Designing a nanobody against a Fis family transcriptional regulator

An aspartate on a helix, with nonpolar leucine, valine and phenylalanine side chains nearby, marks the site studied here on a Fis family transcriptional regulator from Burkholderiaceae. The binder is a nanobody. All structures and binding outcomes below are predicted, and none has been measured.

The target, possibly one domain of the full protein: MSKRRRHRGRPARETGALPSVIRFSRGAELQLQLVPHVELEKLRDGTATEESWHTLAFRINVGQMLAQQHFAHAGDVLDAMARGVVAVAEVGKRFRRVGRFGCTGDEFRAIGAALTLTDDMQEATTRRQQLHATQTVYALATQRGAAATGELLPTRHA

The starting nanobody: EVQLQESGGGLVQAGGSLRLSCAASGRTFSILGMGWFRQAPGKEREFVAEIRRLSGKTYYADSVKGRFTISRDNAKNTVYLQMNSLKPEDTAVYYCAAMDVSSGRYAYWGQGTQVTVSS

Folding the sequences together gives this model.
Amino acid sequence: MSKRRRHRGRPARETGALPSVIRFSRGAELQLQLVPHVELEKLRDGTATEESWHTLAFRINVGQMLAQQHFAHAGDVLDAMARGVVAVAEVGKRFRRVGRFGCTGDEFRAIGAALTLTDDMQEATTRRQQLHATQTVYALATQRGAAATGELLPTRHA
Amino acid sequence: EVQLQESGGGLVQAGGSLRLSCAASGRTFSILGMGWFRQAPGKEREFVAEIRRLSGKTYYADSVKGRFTISRDNAKNTVYLQMNSLKPEDTAVYYCAAMDVSSGRYAYWGQGTQVTVSS
Repeated sequence: MSKRRRHRGRPARETGALPSVIRFSRGAELQLQLVPHVELEKLRDGTATEESWHTLAFRINVGQMLAQQHFAHAGDVLDAMARGVVAVAEVGKRFRRVGRFGCTGDEFRAIGAALTLTDDMQEATTRRQQLHATQTVYALATQRGAAATGELLPTRHA
Repeated sequence: EVQLQESGGGLVQAGGSLRLSCAASGRTFSILGMGWFRQAPGKEREFVAEIRRLSGKTYYADSVKGRFTISRDNAKNTVYLQMNSLKPEDTAVYYCAAMDVSSGRYAYWGQGTQVTVSS
């Protein structure tokens, strides 16, 4: 995150392969916060894969859902999440055109802000609220199939 | 724009305590979080502590955990850094910083306040 990542003394936040989106323990939830920020750096340094992009897109859409459901009165939060959703979608569209993942400086900042807000909203909401948002995004992603551009929710709600 | 003004620095003996304050003014509703950084002579600026707007969650550099506490008073748009068990290694200029919600980065910085810990 924006913090100069405090190094962990914690074991075992990596408890195996990432499970389906609705089965995470508390340790796995903290790991979910770290992994997307790592994947964003890969967009900047040119090492991102399609899995990197899906990780980012999914996480940001969860944040968008949390913002719409629980922070609808915070216009600045909604605006920042919407910019992140648009930015990650543009990264995916560019990949389809040119076959490479990368981001502009503006896209990197928008995605980073959205990830940071998602982390903060996760800490500010209940586990039930987080699970519901995650499950809803998963259901929408499954319904729309692989052709999705990374934007699962209308940005006008954000 | 957001303006940040630090206060509370000074000279203190090792083992002592200080409380830094940072008052924010201007478009403070656009702040996602506030934090403290420090820079010792000849060294790069380093992260010290952060508090997030929505959750109130706090984060600390390993070197200050258990000794420093960040807190906020939302009514005054002010964050505090309580520094206990101070060591000569904590001697630095301490900067308050605010994270802009639209960028997710520390975009606003104070002018700094000197903390000197004598042995």

Numbering is sequential along each chain and follows no antibody scheme. The aspartate is target D120, and in the starting model it meets R52, L54 and S55 of the binder's CDR2. Every mutation is in the binder and is made on the working design, meaning the best one so far.

R52->S, in CDR2, is expected to give a much weaker binder. The arginine lies against target D120, though close to the like charge of target K3. With serine, no reliable complex is predicted, which suggests that a long, positive side chain beside the aspartate is worth more than any relief from repulsion.

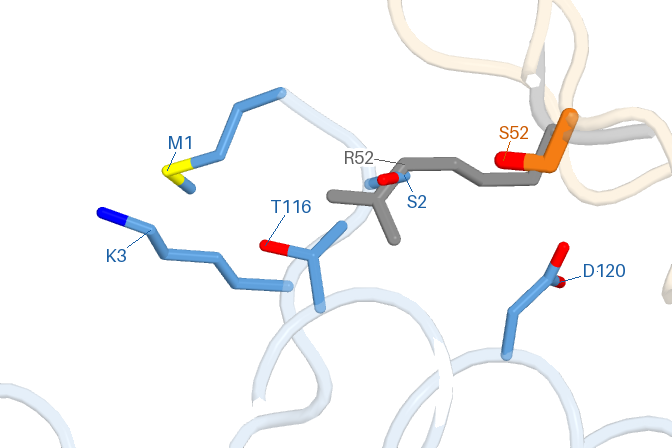
R52->S near target K3, T116 and D120, with the old side chain in gray, the new one in orange and target residues in blue. Here and below, any dashes link polar atoms that lie close in one sampled model; some don't hold up in repeat predictions, and the text doesn't count them.

With V101->I + S102->T in CDR3, the nanobody is expected to be a stronger binder. The pose shifts, and where valine reached only target L117, isoleucine also meets D76 and A80. Binder residue 102 only grazes the target, before and after. Better filling of a largely nonpolar patch is the likely gain, though the two mutations are not separated here. Both enter the working design.

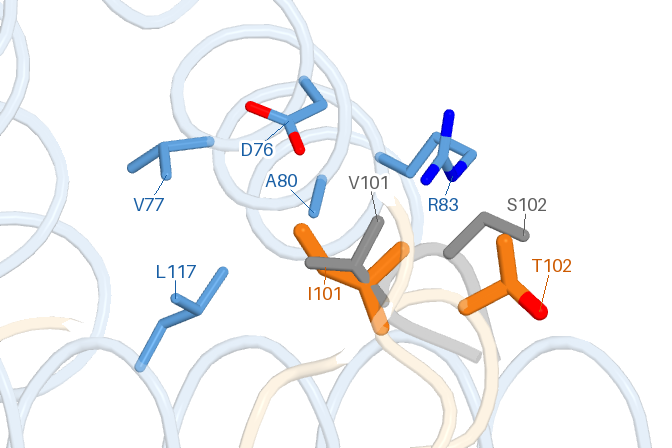
V101->I + S102->T with target D76, V77, A80, R83 and L117.

L54->V + R105->N is expected to make a far weaker binder. In CDR2, L54 rests against target F71, V77 and D120 and hydrogen-bonds to D120 through its backbone, while R105 in CDR3 has no stable contact at this stage. The variant cannot be placed with confidence. Valine may be too short for the hydrophobic patch, but either mutation could contribute.

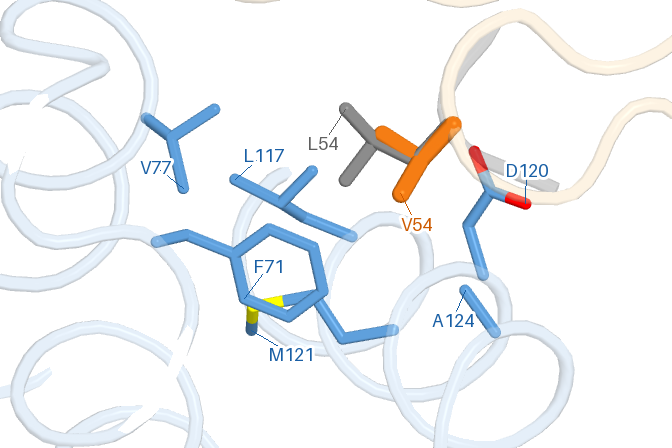
L54->V among target F71, V77, L117, D120 and M121.

The design carrying M99->R + I101->V, both in CDR3, is expected to be a weaker binder. Methionine brushed target T116, and arginine finds no lasting partner. Valine keeps target L117 but gives up D76 and A80, while binder F29 settles against D76. This fits a preference for the larger side chain at 101, although the added charge may also cost something.

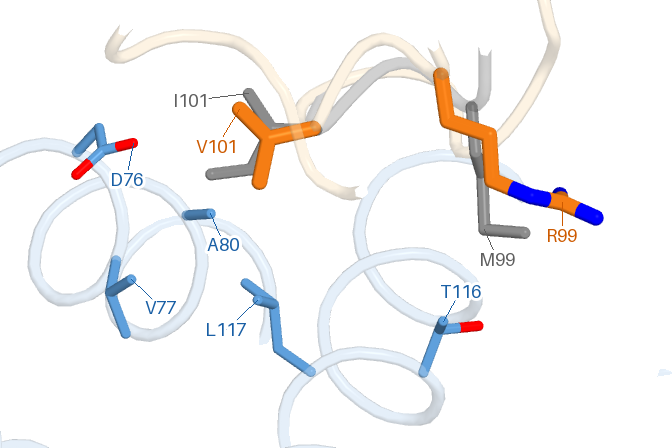
M99->R + I101->V with target D76, A80, T116 and L117.

After R52->L + R53->Y in CDR2, a much weaker binder is expected. R52 lay against target D120, and R53 made a salt bridge to target D76 and a backbone hydrogen bond to D120. No dependable pose emerges, plausibly because two positive charges have been taken away from an acidic surface.

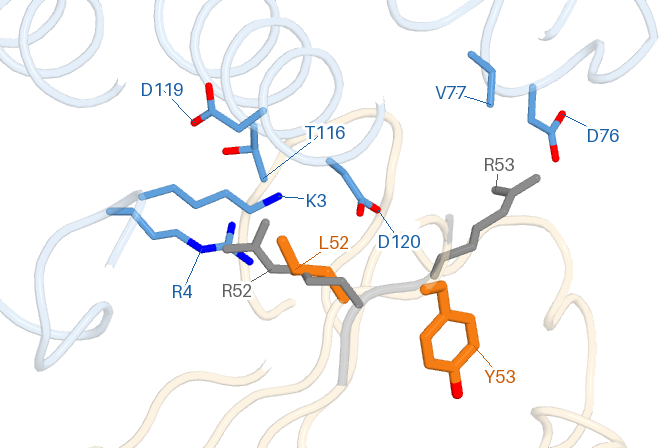
R52->L + R53->Y with target D76, V77, T116, D119 and D120.

I101->E, in CDR3, is expected to yield a far weaker binder. Isoleucine sat against target D76, A80 and L117, and the glutamate variant has no convincing placement. A carboxylate here would probably lose water against nonpolar side chains and be repelled by D76.

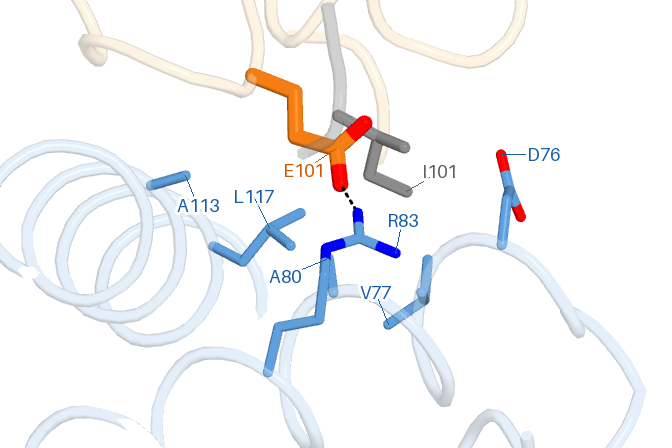
I101->E beside target D76, V77, A80 and L117.

Combining F29->I + Y59->N is expected to produce a much weaker binder. F29 in CDR1 only skimmed target D76, and Y59 in CDR2 had no consistent contact, yet the variant has no reliable pose. The contacts do not explain so large a loss.

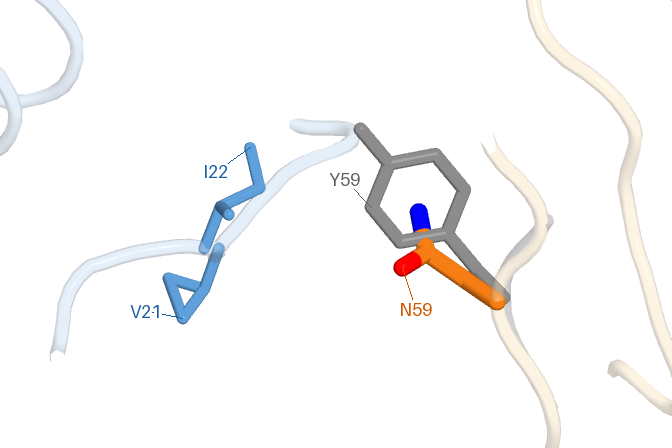
Y59->N near target V21 and I22, with the variant laid onto the earlier design's pose.

F29->Y + R105->E gives a design that is expected to be a stronger binder. Tyrosine in CDR1 skims target D76 much as phenylalanine did. In CDR3, glutamate lies against target R109, where arginine had no stable partner. The pose shifts, and binder I101 loses target A80. Replacing a positive charge with a negative one near R109 plausibly helps, although no salt bridge is seen and neither mutation is tested alone. The working design takes both.

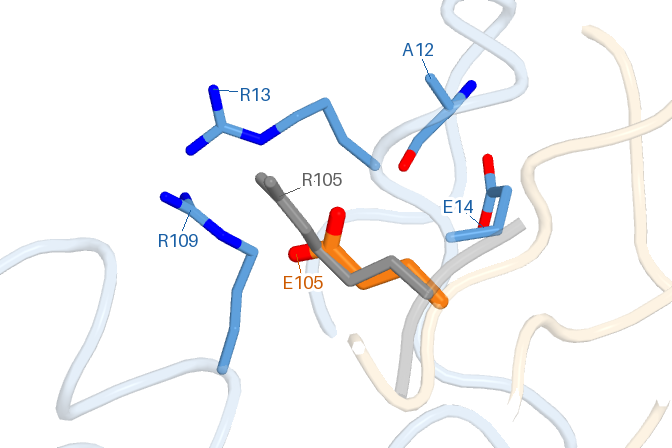
R105->E with target A12, R13, E14 and R109.

With I31->T in CDR1, the nanobody is expected to be a much stronger binder. Neither side chain holds a contact with the target, but binder L32 gains target A113 and binder I101 regains target A80. The effect appears indirect: a smaller, more polar residue may let the loops sit closer. T31 is carried forward.

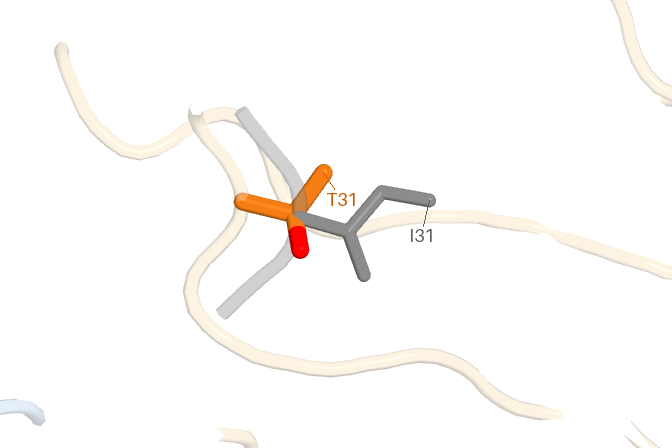
I31->T, with no target residue close enough to draw.

Y29->W, in CDR1, is expected to leave the binder about as strong as before. Tyrosine's glancing touch on target D76 disappears, and tryptophan forms nothing steady in its place, so the larger ring seems to add little. The working design keeps tyrosine.

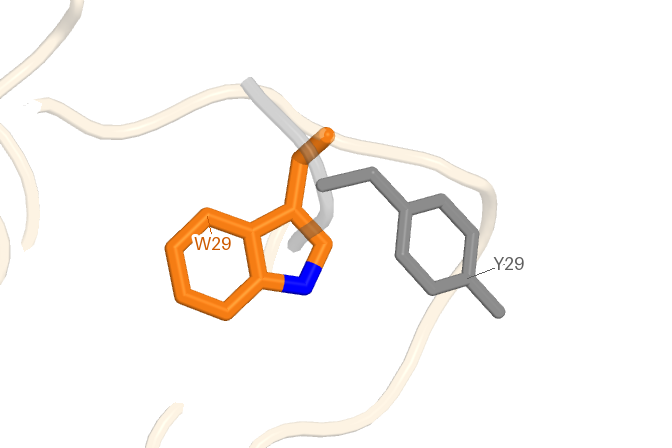
Y29->W, with the old binder laid onto the new pose and no target residue near enough to draw.

For S55->N in CDR2, the expectation is a far weaker binder. Serine hydrogen-bonds to target D120 through both backbone and side chain, and sits against target E123 and A124. Asparagine touches D120 and E123 but makes neither bond. In the shifted pose, binder R53 and L54 also lose their backbone bonds to D120, and binder L32 leaves target A113. A new salt bridge from binder R52 to D120 does not make up for this. The longer side chain probably disturbs the loop's close fit around the carboxylate.

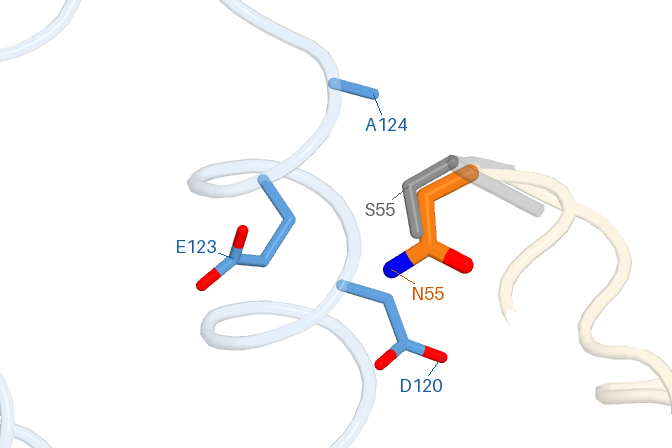
S55->N with target D120, E123 and A124.

The CDR2 pair S55->N + G56->P is also expected to make a much weaker binder. Asparagine now hydrogen-bonds to target D120, and proline meets target E123, whereas glycine only brushed D120. However, the pose moves and the backbone bonds from binder residues 53 and 55 are lost, as are the contacts of binder L32 and F47 with target A113 and A17, respectively. Binder R52 again gains a salt bridge to D120, which apparently cannot replace the original bonding pattern.

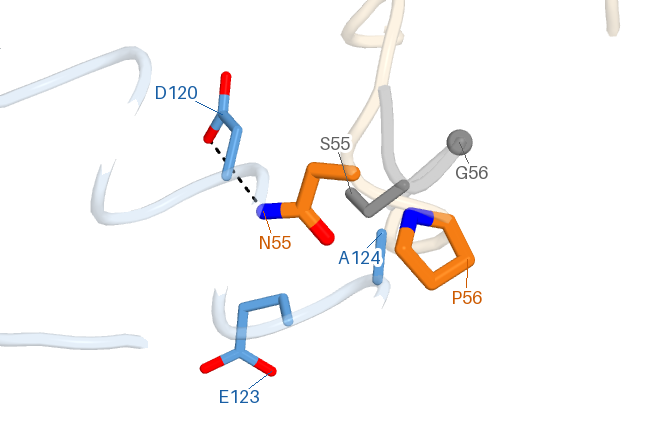
S55->N + G56->P with target D120, E123 and A124, the old binder laid onto the new pose.

L32->G + G104->S is expected to result in a far weaker binder. In CDR1, leucine covered target A113, T116 and L117, while glycine merely grazes D120. The new CDR3 serine reaches target T116, but the pose changes, separating binder I101 from target A80 and binder E105 from target R109. Lost hydrophobic cover is a likely cause, and crowding at 104 may add to it.

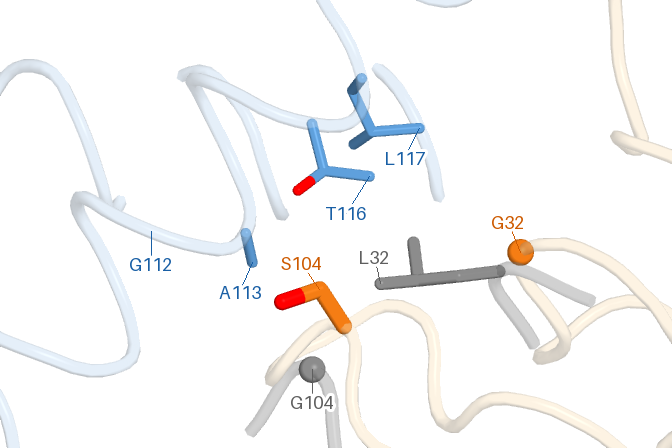
L32->G + G104->S with target G112, A113, T116 and L117.

A nanobody with R53->W + S103->L is expected to be a much weaker binder. Tryptophan in CDR2 gives up the salt bridge to target D76 and the backbone bond to D120. In CDR3, serine rested against target R109, whereas leucine only brushes R109 and A113. As the pose shifts, binder F47 and Y59 leave target A17, and binder L32 leaves A113. Both the lost charge and the added bulk may be responsible.

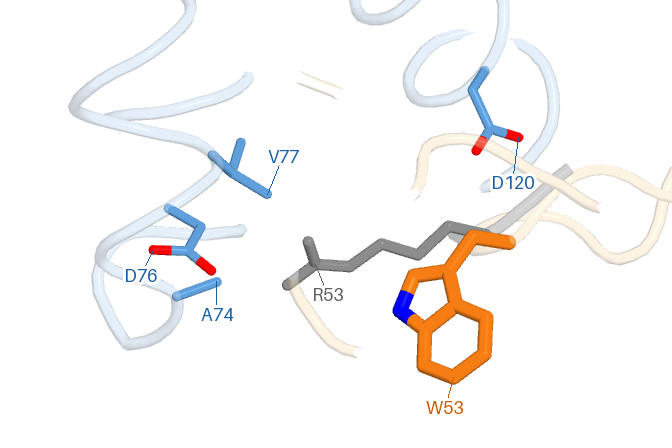
R53->W with target A74, D76, V77 and D120.

From S55->I + M99->T, a far weaker binder is expected. Isoleucine lacks the hydroxyl with which the CDR2 serine bonds to target D120, while M99 in CDR3 only lightly touched target T15 and G16. No trustworthy complex is predicted. The result of S55->N alone points toward position 55, though a cost from threonine cannot be excluded.

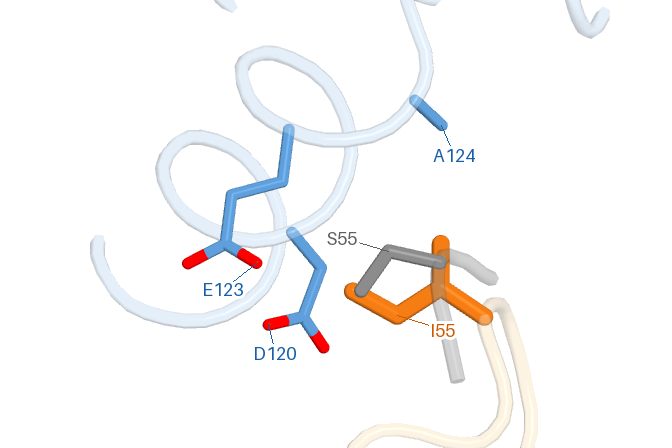
S55->I with target D120, E123 and A124.

The best design overall carries F29->Y + I31->T + V101->I + S102->T + R105->E. It is expected to be a much stronger binder than the starting nanobody, and its interface is predicted with confidence.

Its sequence: EVQLQESGGGLVQAGGSLRLSCAASGRTYSTLGMGWFRQAPGKEREFVAEIRRLSGKTYYADSVKGRFTISRDNAKNTVYLQMNSLKPEDTAVYYCAAMDITSGEYAYWGQGTQVTVSS

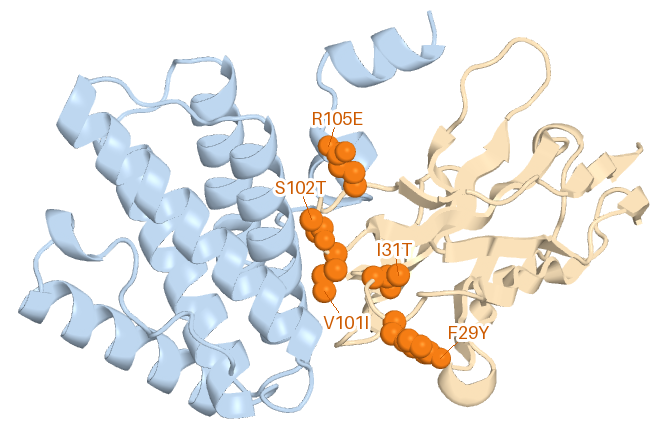
The whole final complex, with the target in pale blue, the binder in pale orange and side chains that differ from the start as orange spheres.

The predictions favor a CDR2 that surrounds target D120 with hydrogen bonds from the backbone of binder residues 53 to 55 and from the small hydroxyl side chain of S55. They also favor keeping binder R52 against D120, R53 paired with target D76, and L54 against target F71 and V77, although R53 and L54 were changed only alongside other residues. Nearby, the models prefer sizeable aliphatic side chains, with binder L32 over target A113, T116 and L117, and binder I101 against V77, A80 and L117.

At the edges, glutamate at binder 105 appears to suit target R109, and threonine is favored over isoleucine at binder 31 despite having no steady contact. The final model also has framework salt bridges from binder E44 and D62 to target R13 and R23, respectively, which no mutation tested. The predictions argue against removing the CDR2 arginines, enlarging S55, shortening the hydrophobic side chains at 32, 54 or 101, and placing a negative charge at 101.